# A nanobody against a bacterial SET domain protein

The starting design was a 118-residue nanobody modelled against a bacterial SET domain protein.

Target sequence: MSKRAFSLAVVSSGPQGETAYLSPRCEVIDAPEKGGKTVVARAPIGKDELIAMWSGRLIGSAELATLPDAMRRRTVQVDEDLFLTSLNTTEGADMLNHSCAPNAGLRGQIGIVAMRDIAPGEEVTFDYAMCDSAPYDEFDCGCGAAECRGRVSGEDWRSPALWLRYDGYFSPYLALRIASLKGLRRAS

Starting nanobody: QVQLVEYGGGSVQAGGYLRLSCVASGSTVSRINTGWYRQAPGKERELVASILRSGDTYYADSVKGRFTISRDNAKNTVYLQMNSLKPEDTAVYYCAAVDIDRTSILYWGQGTQVTVSS

Numbering runs sequentially along each chain, without an antibody scheme. All structures and binding outcomes here were computed rather than measured.

The nanobody sat against a target helix carrying P160, W163, L164 and R165. Target L164 was surrounded by the binder's N33 from CDR1, L52 from CDR2, and V98 and L106 from CDR3, while framework L47 and CDR2's Y58 covered target P160. CDR3 also reached into neighboring loops, where its D101 formed a salt bridge with target K47 and its S104 hydrogen-bonded to the target backbone.

Each variant was built on the current lead, the best design so far, and compared with it. Mutations always refer to the nanobody.

## The helix face and neighboring loops

Carrying I32L+T34V+Y58L, the nanobody was predicted to bind far more weakly than the starting design. The CDR1 positions hardly met the target before or after. In CDR2, L58 kept the tyrosine's contacts with target P160 and W163 and added K182. Elsewhere, binder Y37 reached target A161, while I100 lost target Y169. Losing an aromatic ring may have mattered, as might altered CDR1 packing, but the contacts do not explain so large a drop.

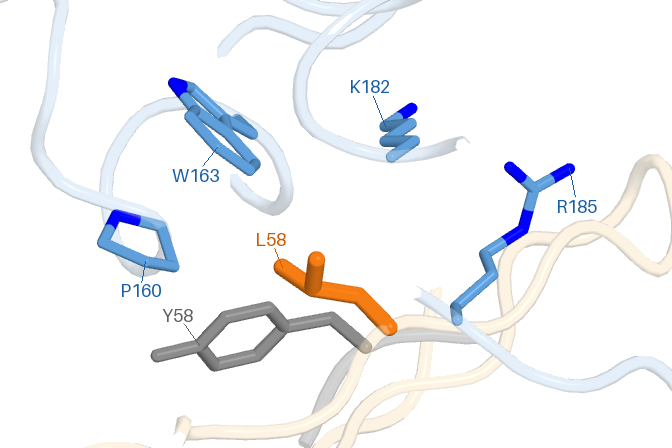
Y58L beside target P160, W163, K182 and R185, with the old side chain in gray, the new one in orange and target residues in blue. Only one of the repeated predictions is pictured each time, with dashes for its possible hydrogen bonds; only those that persist from model to model count as bonds in the text.

For I100L+S104T+L106N, all in CDR3, the computed verdict was neutral. T104 preserved the serine's hydrogen bonds with target P102 and R165, as a similar small hydroxyl side chain might. L100 gave up target Y166 and Y169 but gained a backbone hydrogen bond to target K47, and N106 kept target R165 while losing L164. Gains and losses may have cancelled, and the starting design remained the lead.

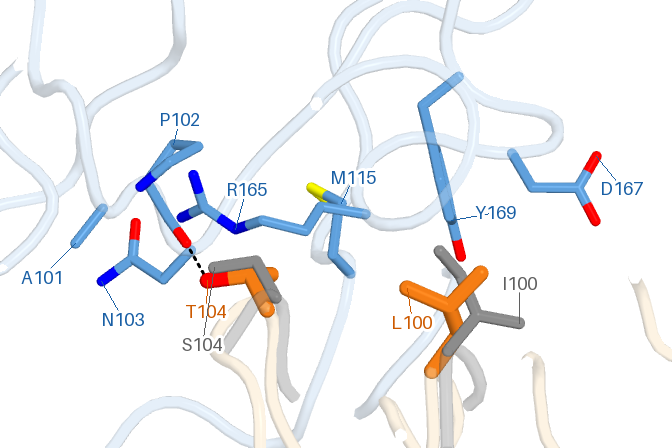
S104T and I100L near target P102, M115, R165, D167 and Y169.

Predicted binding with S50I worsened sharply. The original CDR2 serine only grazed target L164, and with isoleucine the nanobody could not be placed reliably. A position with little contact can still have little room, and the branched side chain may have crowded the interface.

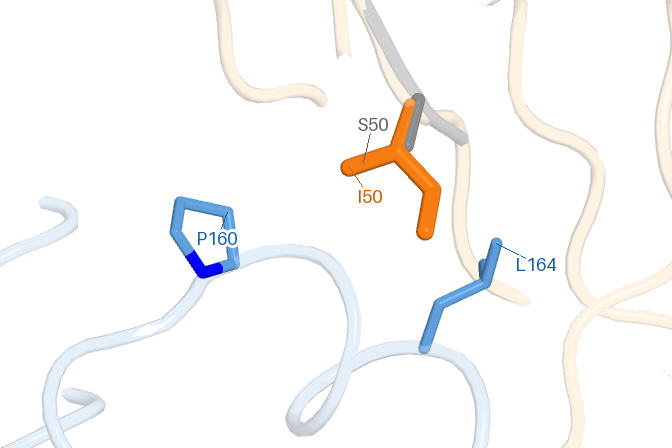
S50I laid onto the earlier design's pose, near target P160 and L164.

With S50I+L52G+Y58F, the nanobody was again expected to be a much weaker binder, and no dependable pose emerged. These CDR2 mutations removed the leucine that had touched target L164 and the hydroxyl from the ring beside target P160 and W163. S50I had been highly damaging alone, so this says little about its companions, except that they did not rescue it.

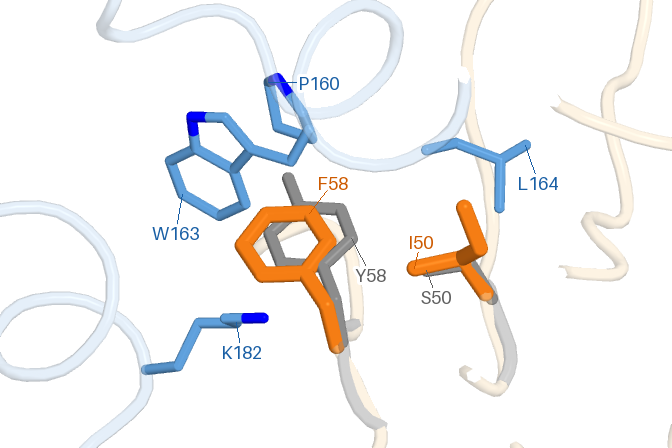
Y58F and S50I laid onto the earlier design's pose, with target P160, W163, L164 and K182.

## Around target L164 and R165

The prediction for L106Y was a large loss. This CDR3 leucine had rested against target L164 and R165, and the tyrosine variant had no trustworthy placement. Since the smaller asparagine had been tolerated within a combination, the ring's bulk is a plausible culprit.

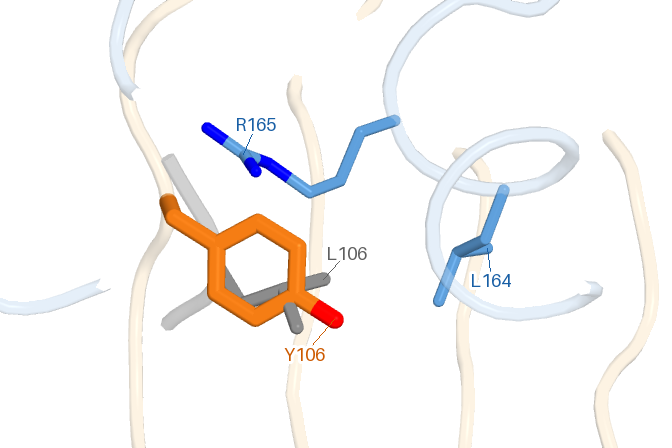
L106Y beside target L164 and R165.

Modelled binding with N33Y fell steeply, leaving the pose uncertain. In CDR1, the asparagine had lain against target L164 while hydrogen-bonding to its backbone and to target D167. Tyrosine is much longer and lacks the amide, so it probably could not reproduce that close polar fit.

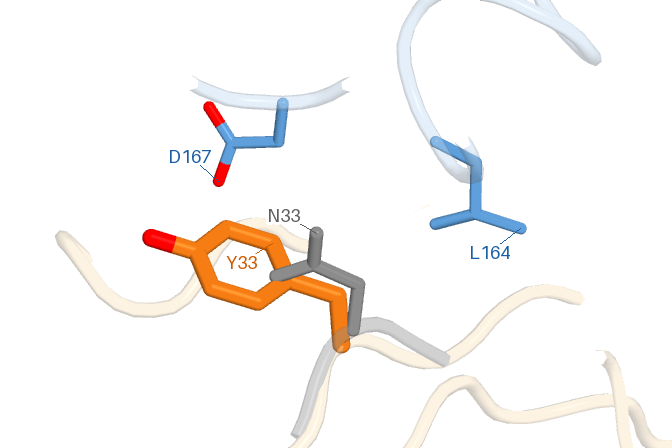
N33Y laid onto the earlier design's pose, near target L164 and D167.

A nanobody carrying R31I+R102Y+S104R was predicted to be far weaker, with no well-defined complex. Binder R31 in CDR1 had made no lasting contact, and R102 in CDR3 had only brushed target R116. S104, however, had hydrogen-bonded to target P102 and R165. A long, positive side chain there is the natural suspect, although the mutations were not separated.

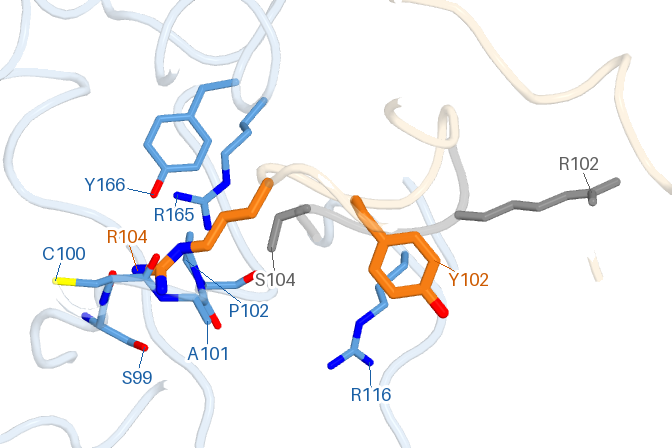
S104R and R102Y laid onto the earlier design's pose, near target P102, R116, R165 and Y166.

R53N+I100F+I105H came out as a large predicted loss. N53 in CDR2 gained only a passing touch with target D167. In CDR3, F100 kept target Y169 but traded Y166 and D167 for M115 and R165, while H105 left target A101 and hydrogen-bonded to E147. Binder S104 also stopped nestling against target P102. The new rings may have displaced the loop, and the extra hydrogen bond evidently did not compensate.

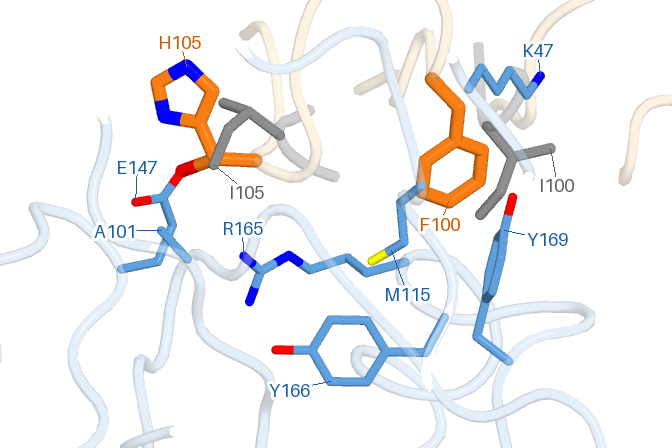
I100F and I105H among target A101, M115, E147, R165, Y166 and Y169.

## CDR2 along the helix

Binding with L52K was predicted to deteriorate badly, and the nanobody had no convincing pose. The leucine had made a hydrophobic contact with target L164. Lysine would bring a charge to that nonpolar surface, near the target's own K182, which may outweigh any attraction to target D167.

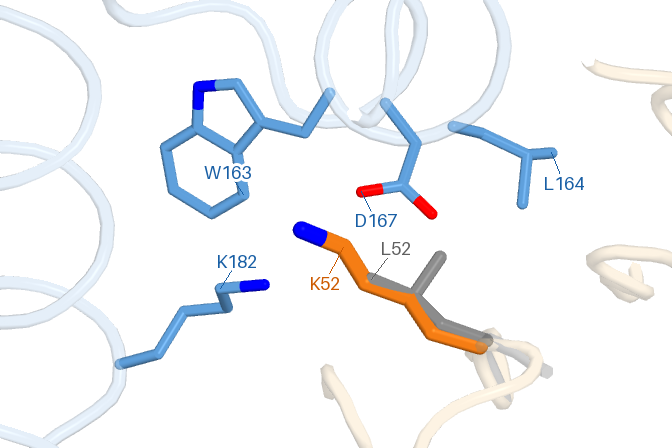
L52K laid onto the earlier design's pose, with target W163, L164, D167 and K182.

Carrying Y58W, the nanobody was expected to bind more strongly. Tryptophan retained target P160 and W163 and extended to K182 and R185. Its broad ring probably offered more surface to the aliphatic portions of those long side chains. Although binder I100 lost target Y169 and L106 lost target L164, this variant became the current lead.

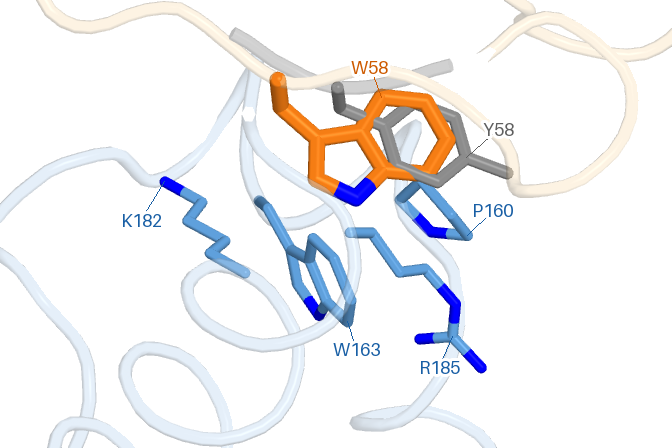
Y58W against target P160, W163, K182 and R185.

The computed verdict on L52I was neutral. Isoleucine touched target D167 instead of L164, and binder W58 and K64 both lost contact with target R185. A similarly sized hydrophobic residue seemed acceptable here despite the shifted contacts. The Y58W design stayed in front.

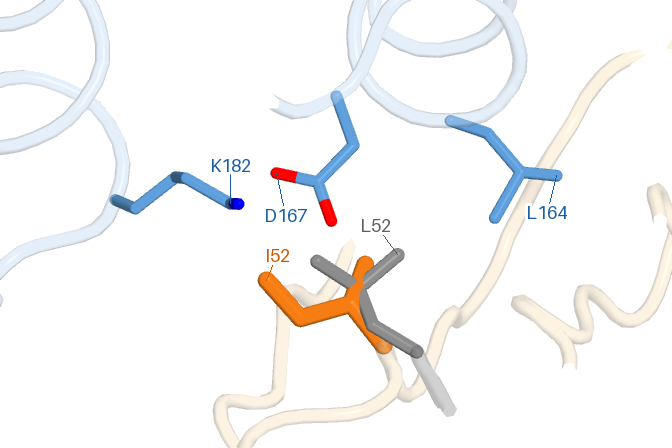
L52I near target L164, D167 and K182.

Predicted binding with D56G worsened. In the current lead, this CDR2 aspartate formed a salt bridge with target R186, whereas glycine made no stable contact. Binder L52 also came away from target L164, and W58 and K64 from target R185. Removing the charge, and perhaps loosening the loop, may have freed this edge of the interface.

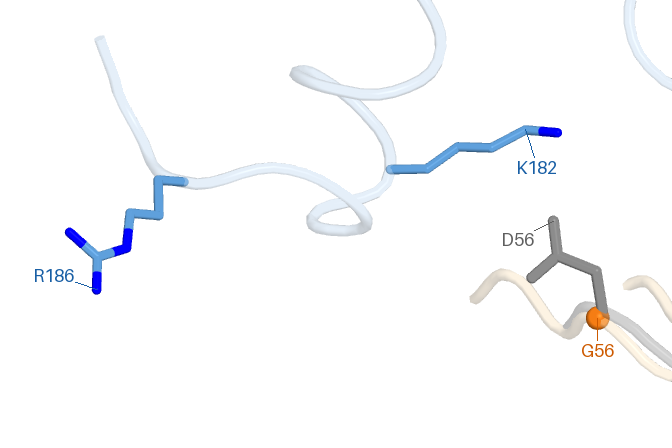
D56G near target K182 and R186.

## Positions on either side of the helix

With S104Y, the nanobody was predicted to be much weaker than the current lead. The CDR3 tyrosine leaned on target M115, but the hydrogen bonds to target P102 and R165 were gone. Other contacts shifted too: binder Y37 reached target L164 as L52 left it, and W58 and K64 lost target R185. The ring probably did not fit the serine's niche and pushed the nanobody into another position.

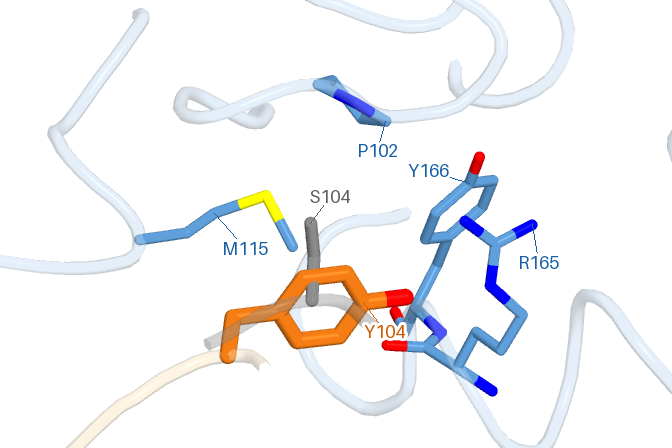
S104Y with the old binder laid onto the new pose, near target P102, M115, R165 and Y166.

S50R registered as a large computed loss. Replacing the small CDR2 serine at the edge of target L164 left no reliable pose, just as isoleucine had. With both a hydrophobic and a charged replacement faring so poorly, limited space was the simplest explanation.

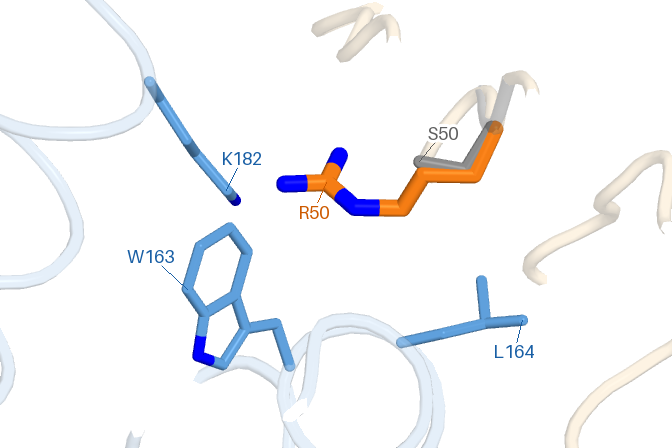
S50R laid onto the earlier design's pose, with target W163, L164 and K182.

Modelled binding with I105G improved. The CDR3 isoleucine had contacted target A101 and E147, while glycine merely skimmed target E147 and R165. Contacts alone do not account for the gain, but glycine may have relieved crowding or allowed a more comfortable backbone shape. The current lead now carried Y58W+I105G.

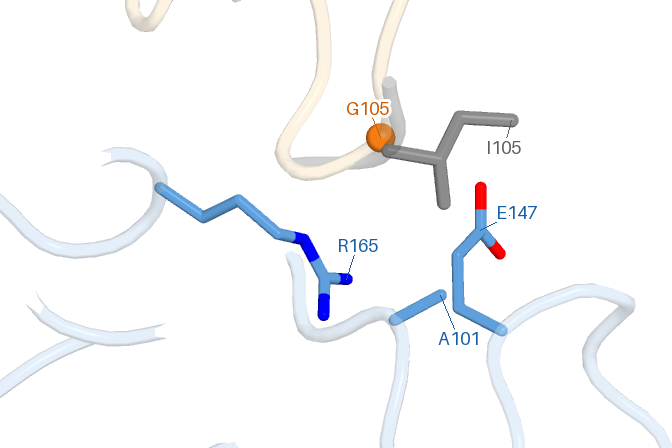
I105G near target A101, E147 and R165.

## CDR2 and CDR3 in combination

Carrying S50L+L52I+I100L, the nanobody was expected to be weaker. L50 reached target P160, I52 kept target D167 but lost L164, and L100 exchanged target D167 for a backbone hydrogen bond to K47. Binder D56 gained target K182, but D101 lost its salt bridge and S104 its close packing with target P102. L52I and I100L had each appeared in neutral variants, which casts suspicion on the larger residue at 50 without proving it responsible.

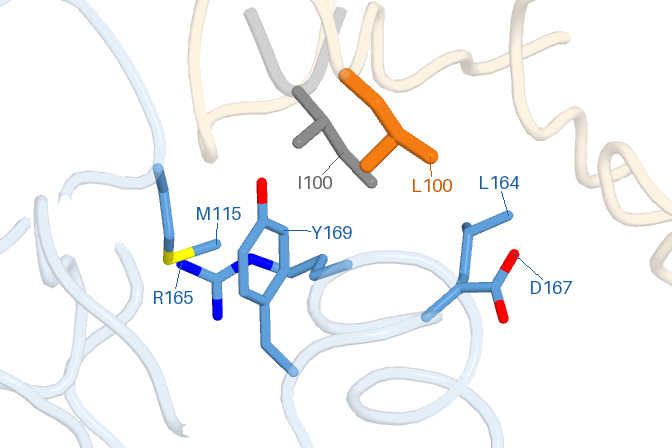
I100L near target M115, L164, R165, D167 and Y169.

For L52F+W58Y+T103G, the predicted verdict was a gain. F52 kept the leucine's contacts with target L164 and D167 and added W163 and K182, suggesting that a flat ring covered this patch more fully. Position 58 returned to tyrosine, still against target P160 and W163. In CDR3, G103 only brushed target M115 and R116, while its neighbor S104 shifted its packing from target P102 to M115 and Y166. No mutation can take sole credit, and all three were carried forward.

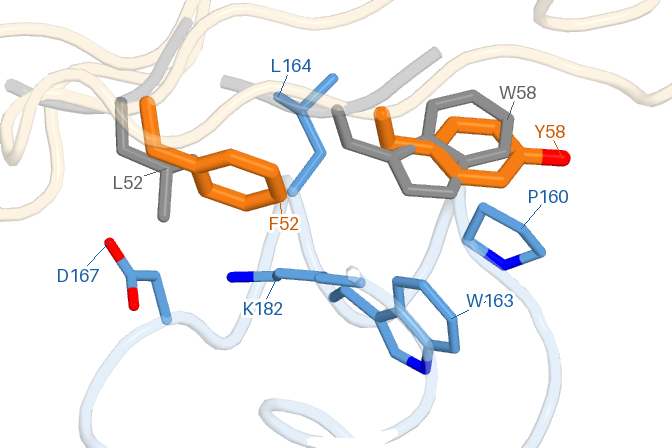
L52F and W58Y beside target P160, W163, L164, D167 and K182.

Binding with S50G+F52I+S104T was predicted to decline. G50 grazed target L164 much as serine had, and T104 preserved the hydrogen bonds while adding packing against target P102. I52 kept target D167 but surrendered W163, L164 and K182. That lost coverage is the likeliest cause, though the other mutations may have contributed. The current lead was unchanged.

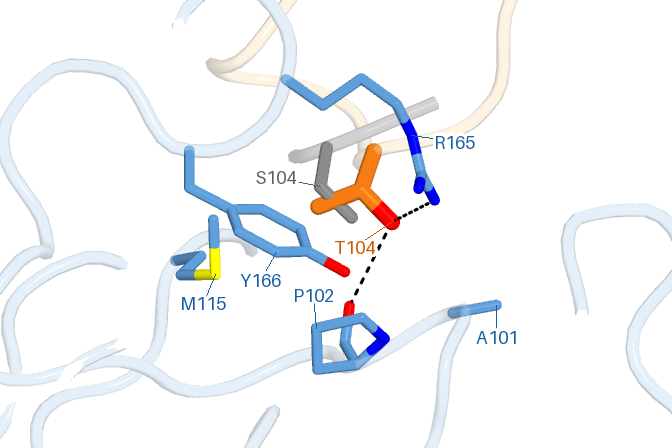
S104T among target A101, P102, M115, R165 and Y166.

## What the target wants from a binder

The best design overall differed from the start by L52F+T103G+I105G, with position 58 back at tyrosine. It was predicted to bind far better than the starting nanobody, and its interface was modelled with confidence.

Best design: QVQLVEYGGGSVQAGGYLRLSCVASGSTVSRINTGWYRQAPGKERELVASIFRSGDTYYADSVKGRFTISRDNAKNTVYLQMNSLKPEDTAVYYCAAVDIDRGSGLYWGQGTQVTVSS

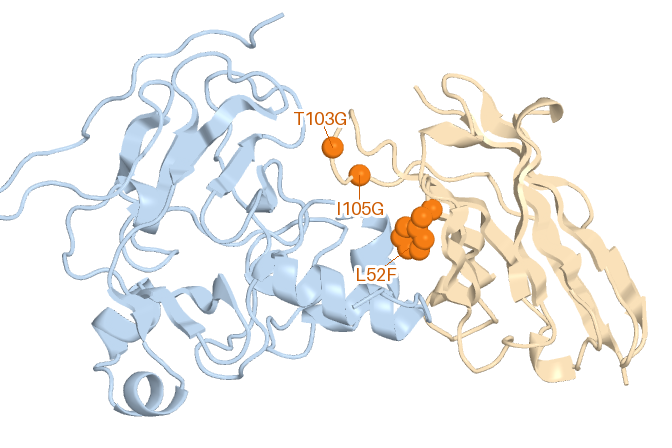
The whole final complex, with the target in pale blue, the binder in pale orange and side chains that differ from the start as orange spheres.

The predictions favor hydrophobic coverage of the target helix around P160, W163 and L164, supplied by the binder's L47, F52, Y58 and V98. Position 52 did best as phenylalanine, though only in combination, and position 58 suited an aromatic ring. Tryptophan helped there beside L52, while the best design paired tyrosine with F52.

They also favor compact polar anchors: binder N33 for hydrogen bonds to target L164 and D167, and serine, or possibly threonine, at 104 for those to target P102 and R165. Aspartate at 56 was preferable to glycine, although it ended up against target L184 without its earlier salt bridge. In CDR3, I100, D101 and L106 met target D167, K47 and R165 respectively, with glycine favored at 105 and compatible with the gain at 103.

The changes to avoid, according to these predictions, are enlarging binder S50, placing lysine at 52, and putting bulky side chains at 33, 104 or 106.